Fitting a nanobody to ribosomal protein uL14m

This site on the Dictyostelium large ribosomal subunit protein uL14m poses a mixed chemical problem. Its strands carry greasy valine and isoleucine side chains alongside polar groups, and the surrounding loops are rich in lysine. A binder has to cover the nonpolar surface while compensating any polar group it strips of water.

The target sequence: MIIKGSNFSVMDNSGARKVQCIQTLEGKKPTSLLRVGDKIVVVIKKMEKRKGGKYKLKVKKSDVCYAVIVKSKQPVRRKSGIIVNAGENGVILLTKTKEPIGTRLTGVVFKEVQRTGLLKNVSISKYII

The starting nanobody: QVQLVETGGGLVQAGGSLRLSCVASGGTLSNYNVGWFRQAPGKERDFVAGIMSVGGDTYYQDSVKGRFTISRDNAKNTVYLQMNSLKPEDTAVYYCKAQTYLGDYGYESYSVWGRGTLVTVSS

The two are predicted to dock like this:
């Protein structure tokens, strides 16, 4: 079950590693359960470790950003009868205009997110399941 | 180069109210997502409330929802945090943070913190 206050791993190359959900974006209903494909507001809790240099950061710790849920521990039943879940909850980060901040996925993403159109400009390789 | 100054902190009895102000200079605060954070002794700085530059949507940590209200007065270049029904658990240094994305496609983000204002809630 994904609820408000949940922690998420970041599945893109934005520079963030972990975020915490503050609020749902759609509906603003306090009892809504969050699903893959839902947009949320998050605060960045941990950044990726930087390798050997000073780079321009797309985001910083304690930034508040939009995000979209791209995988979950909660089981998702597909029409085929297959049930899919992840070992962790995951998001990708969005800009103020709700487009992806990152340019590629760095972790696994559920295929249900592709129907949103958000990934059309993001390099996905073989991370879609 | 934006600078932020928090004011309005102090000592208040439980059940009381305070209003914090975050005044910006050197830039226009309405262009920024603005958040209030707090840090109790020995703890990490935690999100309290925020207001987005686009659309003006507000967000609150569950523990303060219904008691705290964030608002923005663009004419005064100021963001407020109205804190009602204060509890001893609200005791912390409160920080204002302004942030923006410098672009949609990989431009560096910009953010700045204020120096903080102490809020003490006595029982």
């Amino acid at each position: 079950m994904i609820i408000k206050g949940s922690n998420f791993s970041v599945m893109d190359n934005s520079g963030a590693r972990k975020v915490q959900c503050i609020q749902t974006l759609e509906g603003k209903k306090p009892t809504s359960l969050l699903r893959v494909g839902d947009k949320i507001v998050v605060v960045i809790k941990k950044m990726e470790k930087r390798k050997g240099g000073k780079y321009k950061l797309k985001v910083k710790k304690s930034d508040v950003c939009y995000a979209v849920i791209v995988k979950s521990k909660q089981p998702v039943r597909r029409k085929s009868g297959i049930i899919v879940n992840a070992g962790e909850n995951g998001v990708i980060l969005l800009t103020k205009t709700k487009e992806p901040i990152g340019t590629r996925l760095t972790g696994v993403v559920f295929k249900e997110v592709q129907r949103t159109g958000l990934l059309k400009n993001v390099s996905i390789s073989k991370y879609i399941i | 180069q934006v600078q932020l100054v928090e004011t309005g902190g102090g000592l208040v009895q439980a059940g009381g109210s305070l209003r914090l102000s975050c005044v910006a200079s050197g830039g226009t605060l309405s262009n920024y997502n603005v958040g209030w954070f707090r840090q109790a002794p020995g703890k990490e700085r935690d999100f309290v409330a925020g207001i987005m530059s686009v659309g003006g949507d507000t967000y609150y940590q569950d523990s303060v929802k219904g008691r705290f209200t964030i608002s923005r007065d663009n004419a005064k270049n100021t963001v407020y945090l109205q804190m009602n029904s204060l509890k001893p658990e609200d005791t912390a240094v409160y920080y204002c943070k302004a942030q923006t994305y410098l672009g949609d496609y990989g431009y560096e983000s910009y953010s700045v913190w204020g120096r903080g204002t102490l809020v003490t809630v006595s029982s």

Every structure here, and every gain, loss or tie, is a computational estimate rather than a measurement. Residues are numbered sequentially along each chain, not by an antibody scheme. Each mutant is built from and compared with the template, the best design so far.

The first change, S111E, replaces a serine in the binder's CDR3 loop that just grazes target Lys60 and Asp63. The mutant scores far below the template. It cannot be placed reliably on the target, so repulsion between glutamate and Asp63 is only a possible cause.

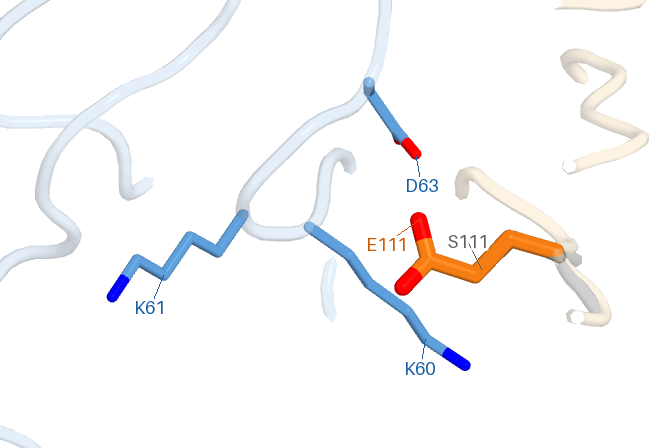
S111E is laid onto the earlier pose, with the old side chain gray, the new one orange and target Lys60, Lys61 and Asp63 blue. Each close-up shows one of several predicted models, with close polar atoms joined by dashes; only those that persist from model to model count as bonds in the text.

S111F puts an aromatic ring at the same spot beside target Lys60 and Asp63. Predicted affinity falls sharply, again without a dependable binding pose. Since charged and nonpolar replacements both fail, lack of room seems likelier than charge alone.

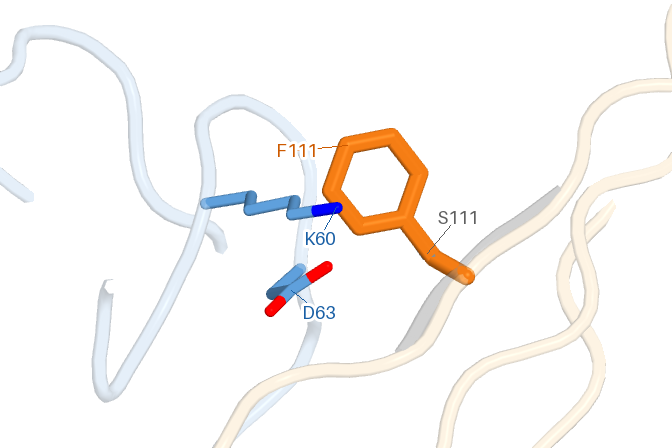
S111F is overlaid on the earlier pose beside target Lys60 and Asp63.

S109L changes a CDR3 serine that rests against target Val59 and shares a backbone-to-backbone hydrogen bond with target Leu57. This mutant is far inferior by the score. Its placement is uncertain, but leucine may be too bulky for the two backbones to meet.

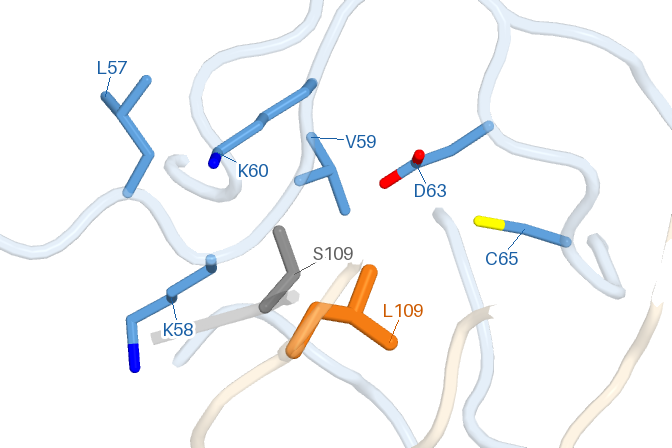
S109L is shown with target Leu57, Lys58, Val59 and their neighbors.

S109G instead removes the side chain that touches target Val59. The mutant scores about level with the template, which is kept. The Val59 contact goes, as does binder Tyr101's hydrogen bond to the target Val64 backbone, but the bond to Leu57 survives. The serine side chain therefore seems to contribute little.

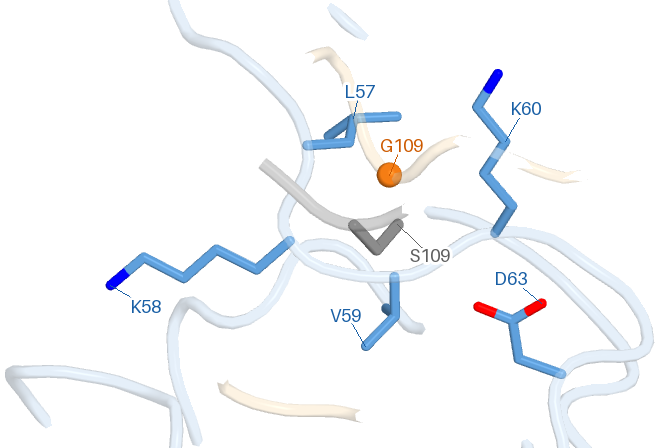
S109G appears alongside target Leu57 through Lys60 and Asp63.

T100R replaces a CDR3 threonine that has no consistent contact with the target. Predicted affinity rises, and this mutant becomes the template. The arginine finds no lasting partner either, though binder Tyr101 moves its hydrogen bond from the backbone of target Val64 to that of Leu94. The loop may settle differently, but direct contacts do not explain the gain.

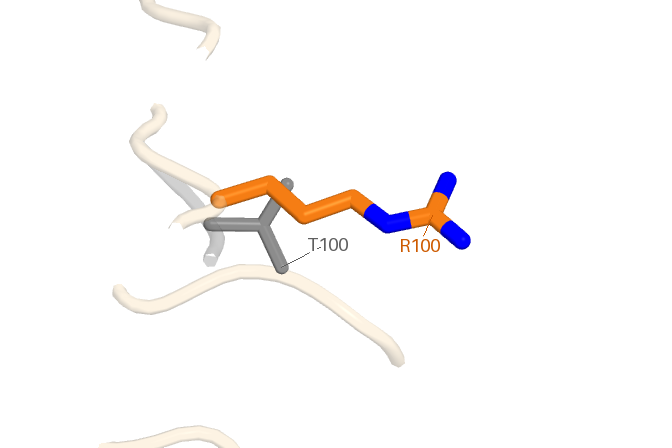
T100R is shown with no target residue near enough to draw.

In CDR2, Y59S removes a ring lying against target Gln23 and Val41. The mutant scores below the template. Serine touches target Ile22 and Gln23, and new hydrogen bonds join binder Asn33 to the target Val64 backbone and the binder Val54 backbone to target Tyr66. In this setting, they apparently do not make up for the ring.

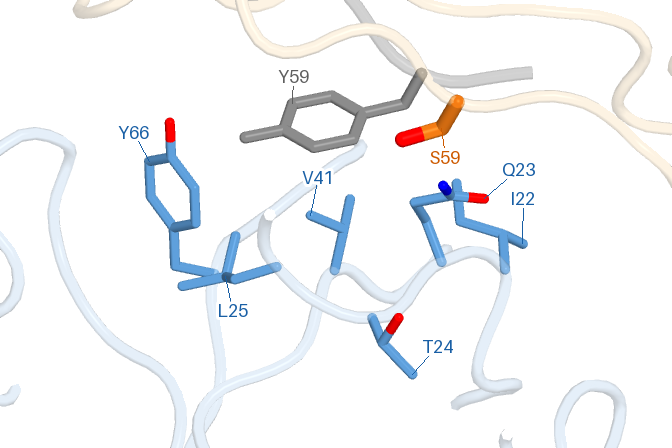
Y59S is seen among target Ile22, Gln23, Val41 and Tyr66.

The next mutant combines Y59N, Y101W and S111T. Binder Tyr59 lies on target Gln23 and Val41, binder Tyr101 contacts target Cys65, Thr95 and the Leu94 backbone, and binder Ser111 brushes target Lys60 and Asp63. Predicted affinity falls steeply. No trustworthy pose emerges, and the blame cannot be assigned to any one change.

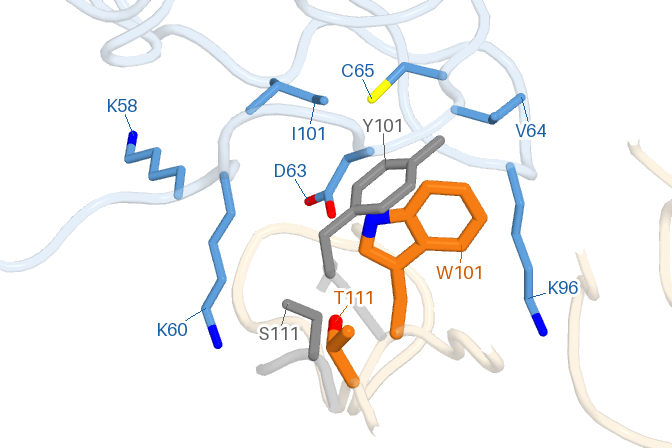
Y101W and S111T are shown near target Lys60, Asp63, Val64 and Cys65.

Q99N shortens a CDR3 glutamine that sits against target Asp63 and Val64 and hydrogen bonds to the Val64 backbone. By the score, the result is far inferior. Asparagine keeps that bond and the Asp63 contact, and binder Asn33 also bonds to Val64. However, the packing against Val64 goes, and binder Ser109 loses its hold on target Leu57 and Lys58, suggesting that in this template the shorter amide displaces the loop.

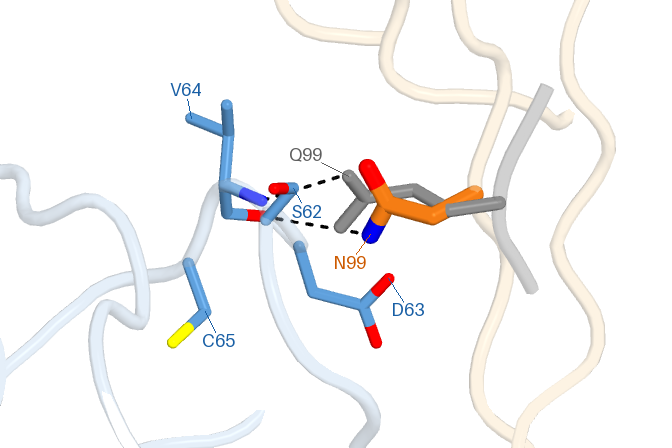
Q99N faces target Ser62, Asp63, Val64 and Cys65.

Y59S and Q99N now come together with Y105G. They replace the ring on target Gln23 and Val41, the glutamine on target Asp63 and Val64, and a CDR3 tyrosine with no regular target partner. The mutant scores above the template, and all three changes are carried forward.

Binder Ser59 touches target Ile22, while binder Asn99 and Asn33 both bond to the target Val64 backbone. Binder Met52 and Asp57 gain contacts with target Val41 and Leu25, respectively. The losses include the salt bridge from binder Asp46 to target Lys45. Two changes that hurt separately thus belong to a better combination. Smaller side chains may let the nanobody reseat itself, though the part played by Y105G is not isolated.

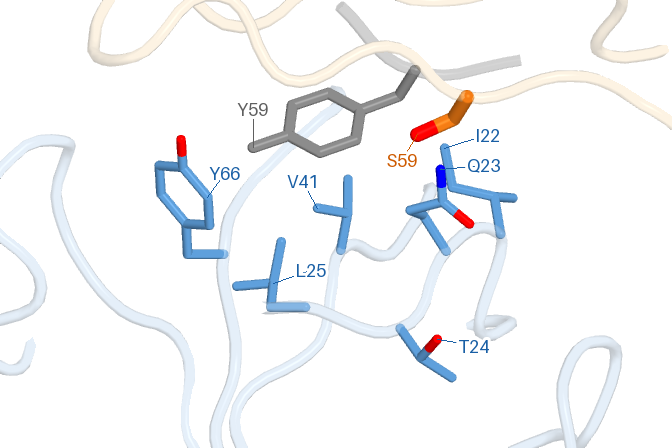
Y59S from the combined mutant is shown with target Ile22, Gln23, Leu25 and Val41.

K97N changes a CDR3 lysine that forms a salt bridge with target Asp63, touches Ser62 and hydrogen bonds to the Lys61 backbone. Predicted affinity falls a long way, and the pose becomes uncertain. Asparagine probably lacks both the charge and the reach for those interactions.

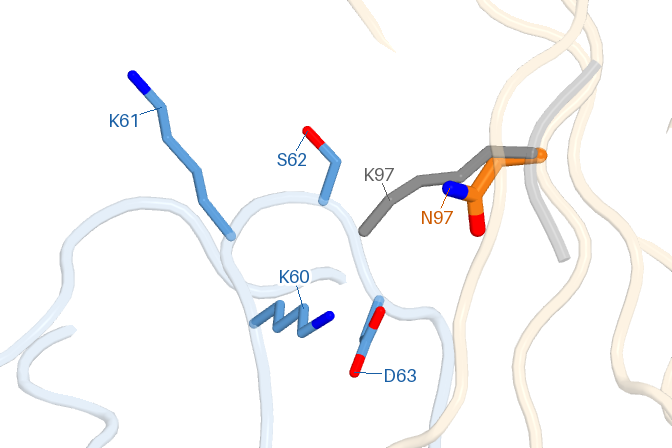
K97N sits beside target Lys60, Lys61, Ser62 and Asp63.

S53Y enlarges a CDR2 serine in only glancing contact with target Lys96. This mutant scores far below the template and has no convincing docked arrangement. A lightly engaged residue need not have space around it, and the ring may crowd the interface or its own loop.

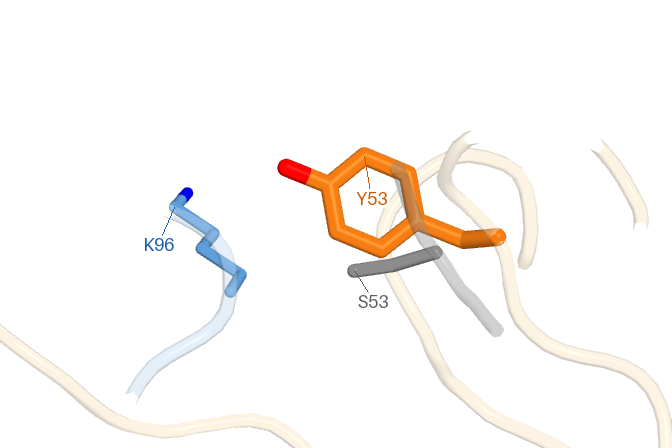
S53Y is shown with target Lys96.

Y101W, D104Q and S109I alter CDR3 together. In the current template, Tyr101 rests on target Cys65 and Ile101, Asp104 on target Lys96, and Ser109 on target Lys58. The combination is greatly inferior by the score. Tryptophan adds a contact with target Thr95 and isoleucine one with Val59, but glutamine loses Lys96, and binder Asp57 leaves target Leu25. Added bulk or lost negative charge could be responsible.

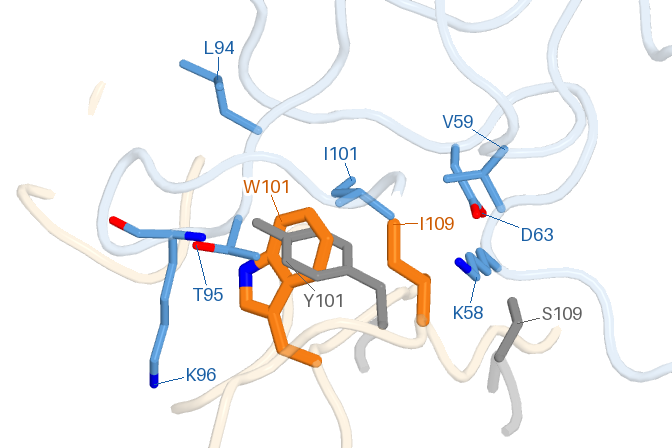
Y101W and S109I appear among target Lys58, Val59, Thr95 and Ile101.

Another mutant joins S53T, Y101F and L102N. Binder Ser53 and Leu102 just reach target Lys96 and Thr95, respectively, while Tyr101 lies on target Cys65 and Ile101. Predicted affinity is essentially unchanged, so the template stays. Phenylalanine keeps the ring's contacts and adds target Val59 and Asp63, threonine still skims Lys96, and asparagine has no stable partner. The tyrosine hydroxyl looks dispensable here, although opposing effects could be cancelling.

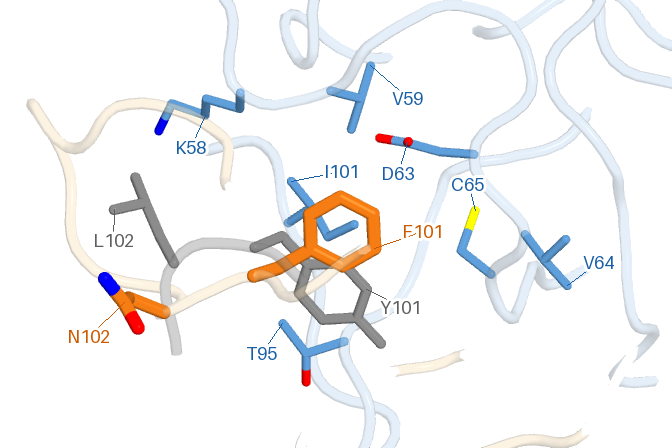
Y101F and L102N are drawn with target Val59, Asp63, Cys65, Thr95 and Ile101.

N99M replaces the binder asparagine that touches target Asp63 and bonds to the Val64 backbone. The mutant scores far below the template. Methionine lies against both residues but makes no such bond, and binder Asp57 loses target Leu25. Nonpolar contact is probably a poor substitute for satisfying a backbone polar group.

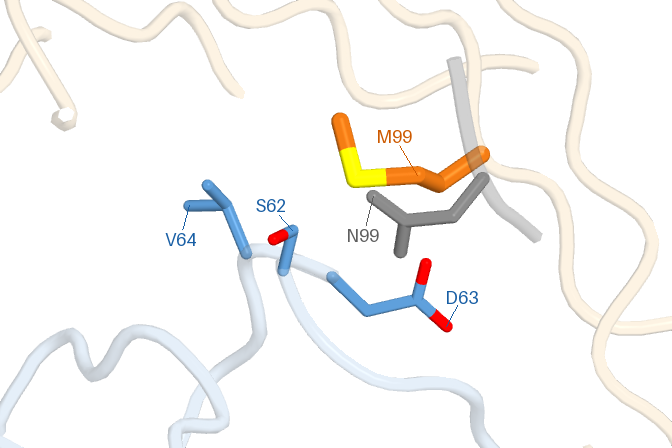
N99M faces target Ser62, Asp63 and Val64.

S53R puts a long, positive side chain where the binder's serine grazes target Lys96. Predicted affinity falls heavily, with no reliable pose to inspect. Repulsion from the lysine is possible, but neutral tyrosine also fails here, pointing to size as the shared problem.

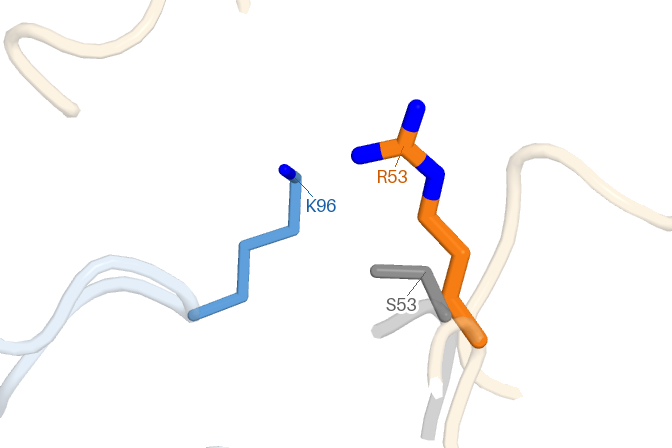
S53R is drawn next to target Lys96.

L102E swaps a CDR3 leucine in marginal contact with target Thr95 for glutamate. The mutant is superior by the score and becomes the template. Glu102 forms a salt bridge with target Lys58, although binder Asp57 loses its contact with target Leu25. Turning an underused greasy side chain into a charge partner is the likely benefit.

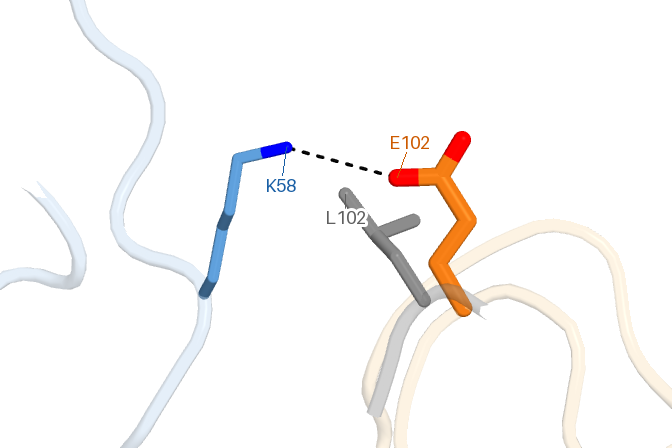
L102E is shown with target Lys58.

The best design overall carries Y59S, Q99N, T100R, L102E and Y105G. It scores far above the starting nanobody, and its interface is predicted with moderate confidence.

Its sequence: QVQLVETGGGLVQAGGSLRLSCVASGGTLSNYNVGWFRQAPGKERDFVAGIMSVGGDTSYQDSVKGRFTISRDNAKNTVYLQMNSLKPEDTAVYYCKANRYEGDGGYESYSVWGRGTLVTVSS

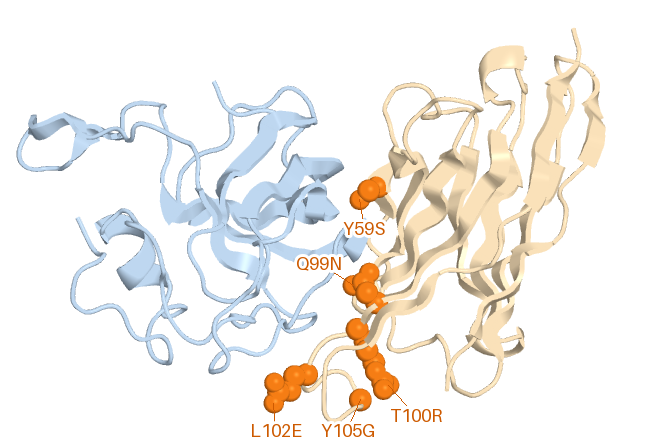
The whole final complex shows the target in pale blue and the binder in pale orange, with side chains that differ from the start as orange spheres.

The predictions favor a binder that covers the target's strands with nonpolar side chains. Framework Phe37, Phe47 and Trp113 together cover target Ile22, Val43, Ser62 and Val64, and binder Met52 lies across target Val41 and Val64 through Tyr66. An aromatic ring at binder position 101, tyrosine or perhaps phenylalanine, meets target Cys65 and Ile101. Within this patch, the target Val64 backbone is best served by hydrogen bonding partners, here binder Asn33 and Asn99.

Around the patch, the predictions favor complementary charge: binder Lys97 for target Asp63, and binder Asp62, Glu102, Asp104 and Glu108 for target Lys4, Lys58, Lys96 and Lys56, respectively. They argue against bulky residues at binder positions 53, 109 and 111, against giving up the lysine at 97, and against a nonpolar residue at 99. Ser59 and Asn99 are favored only as a set with Gly105, since either alone lowers predicted affinity.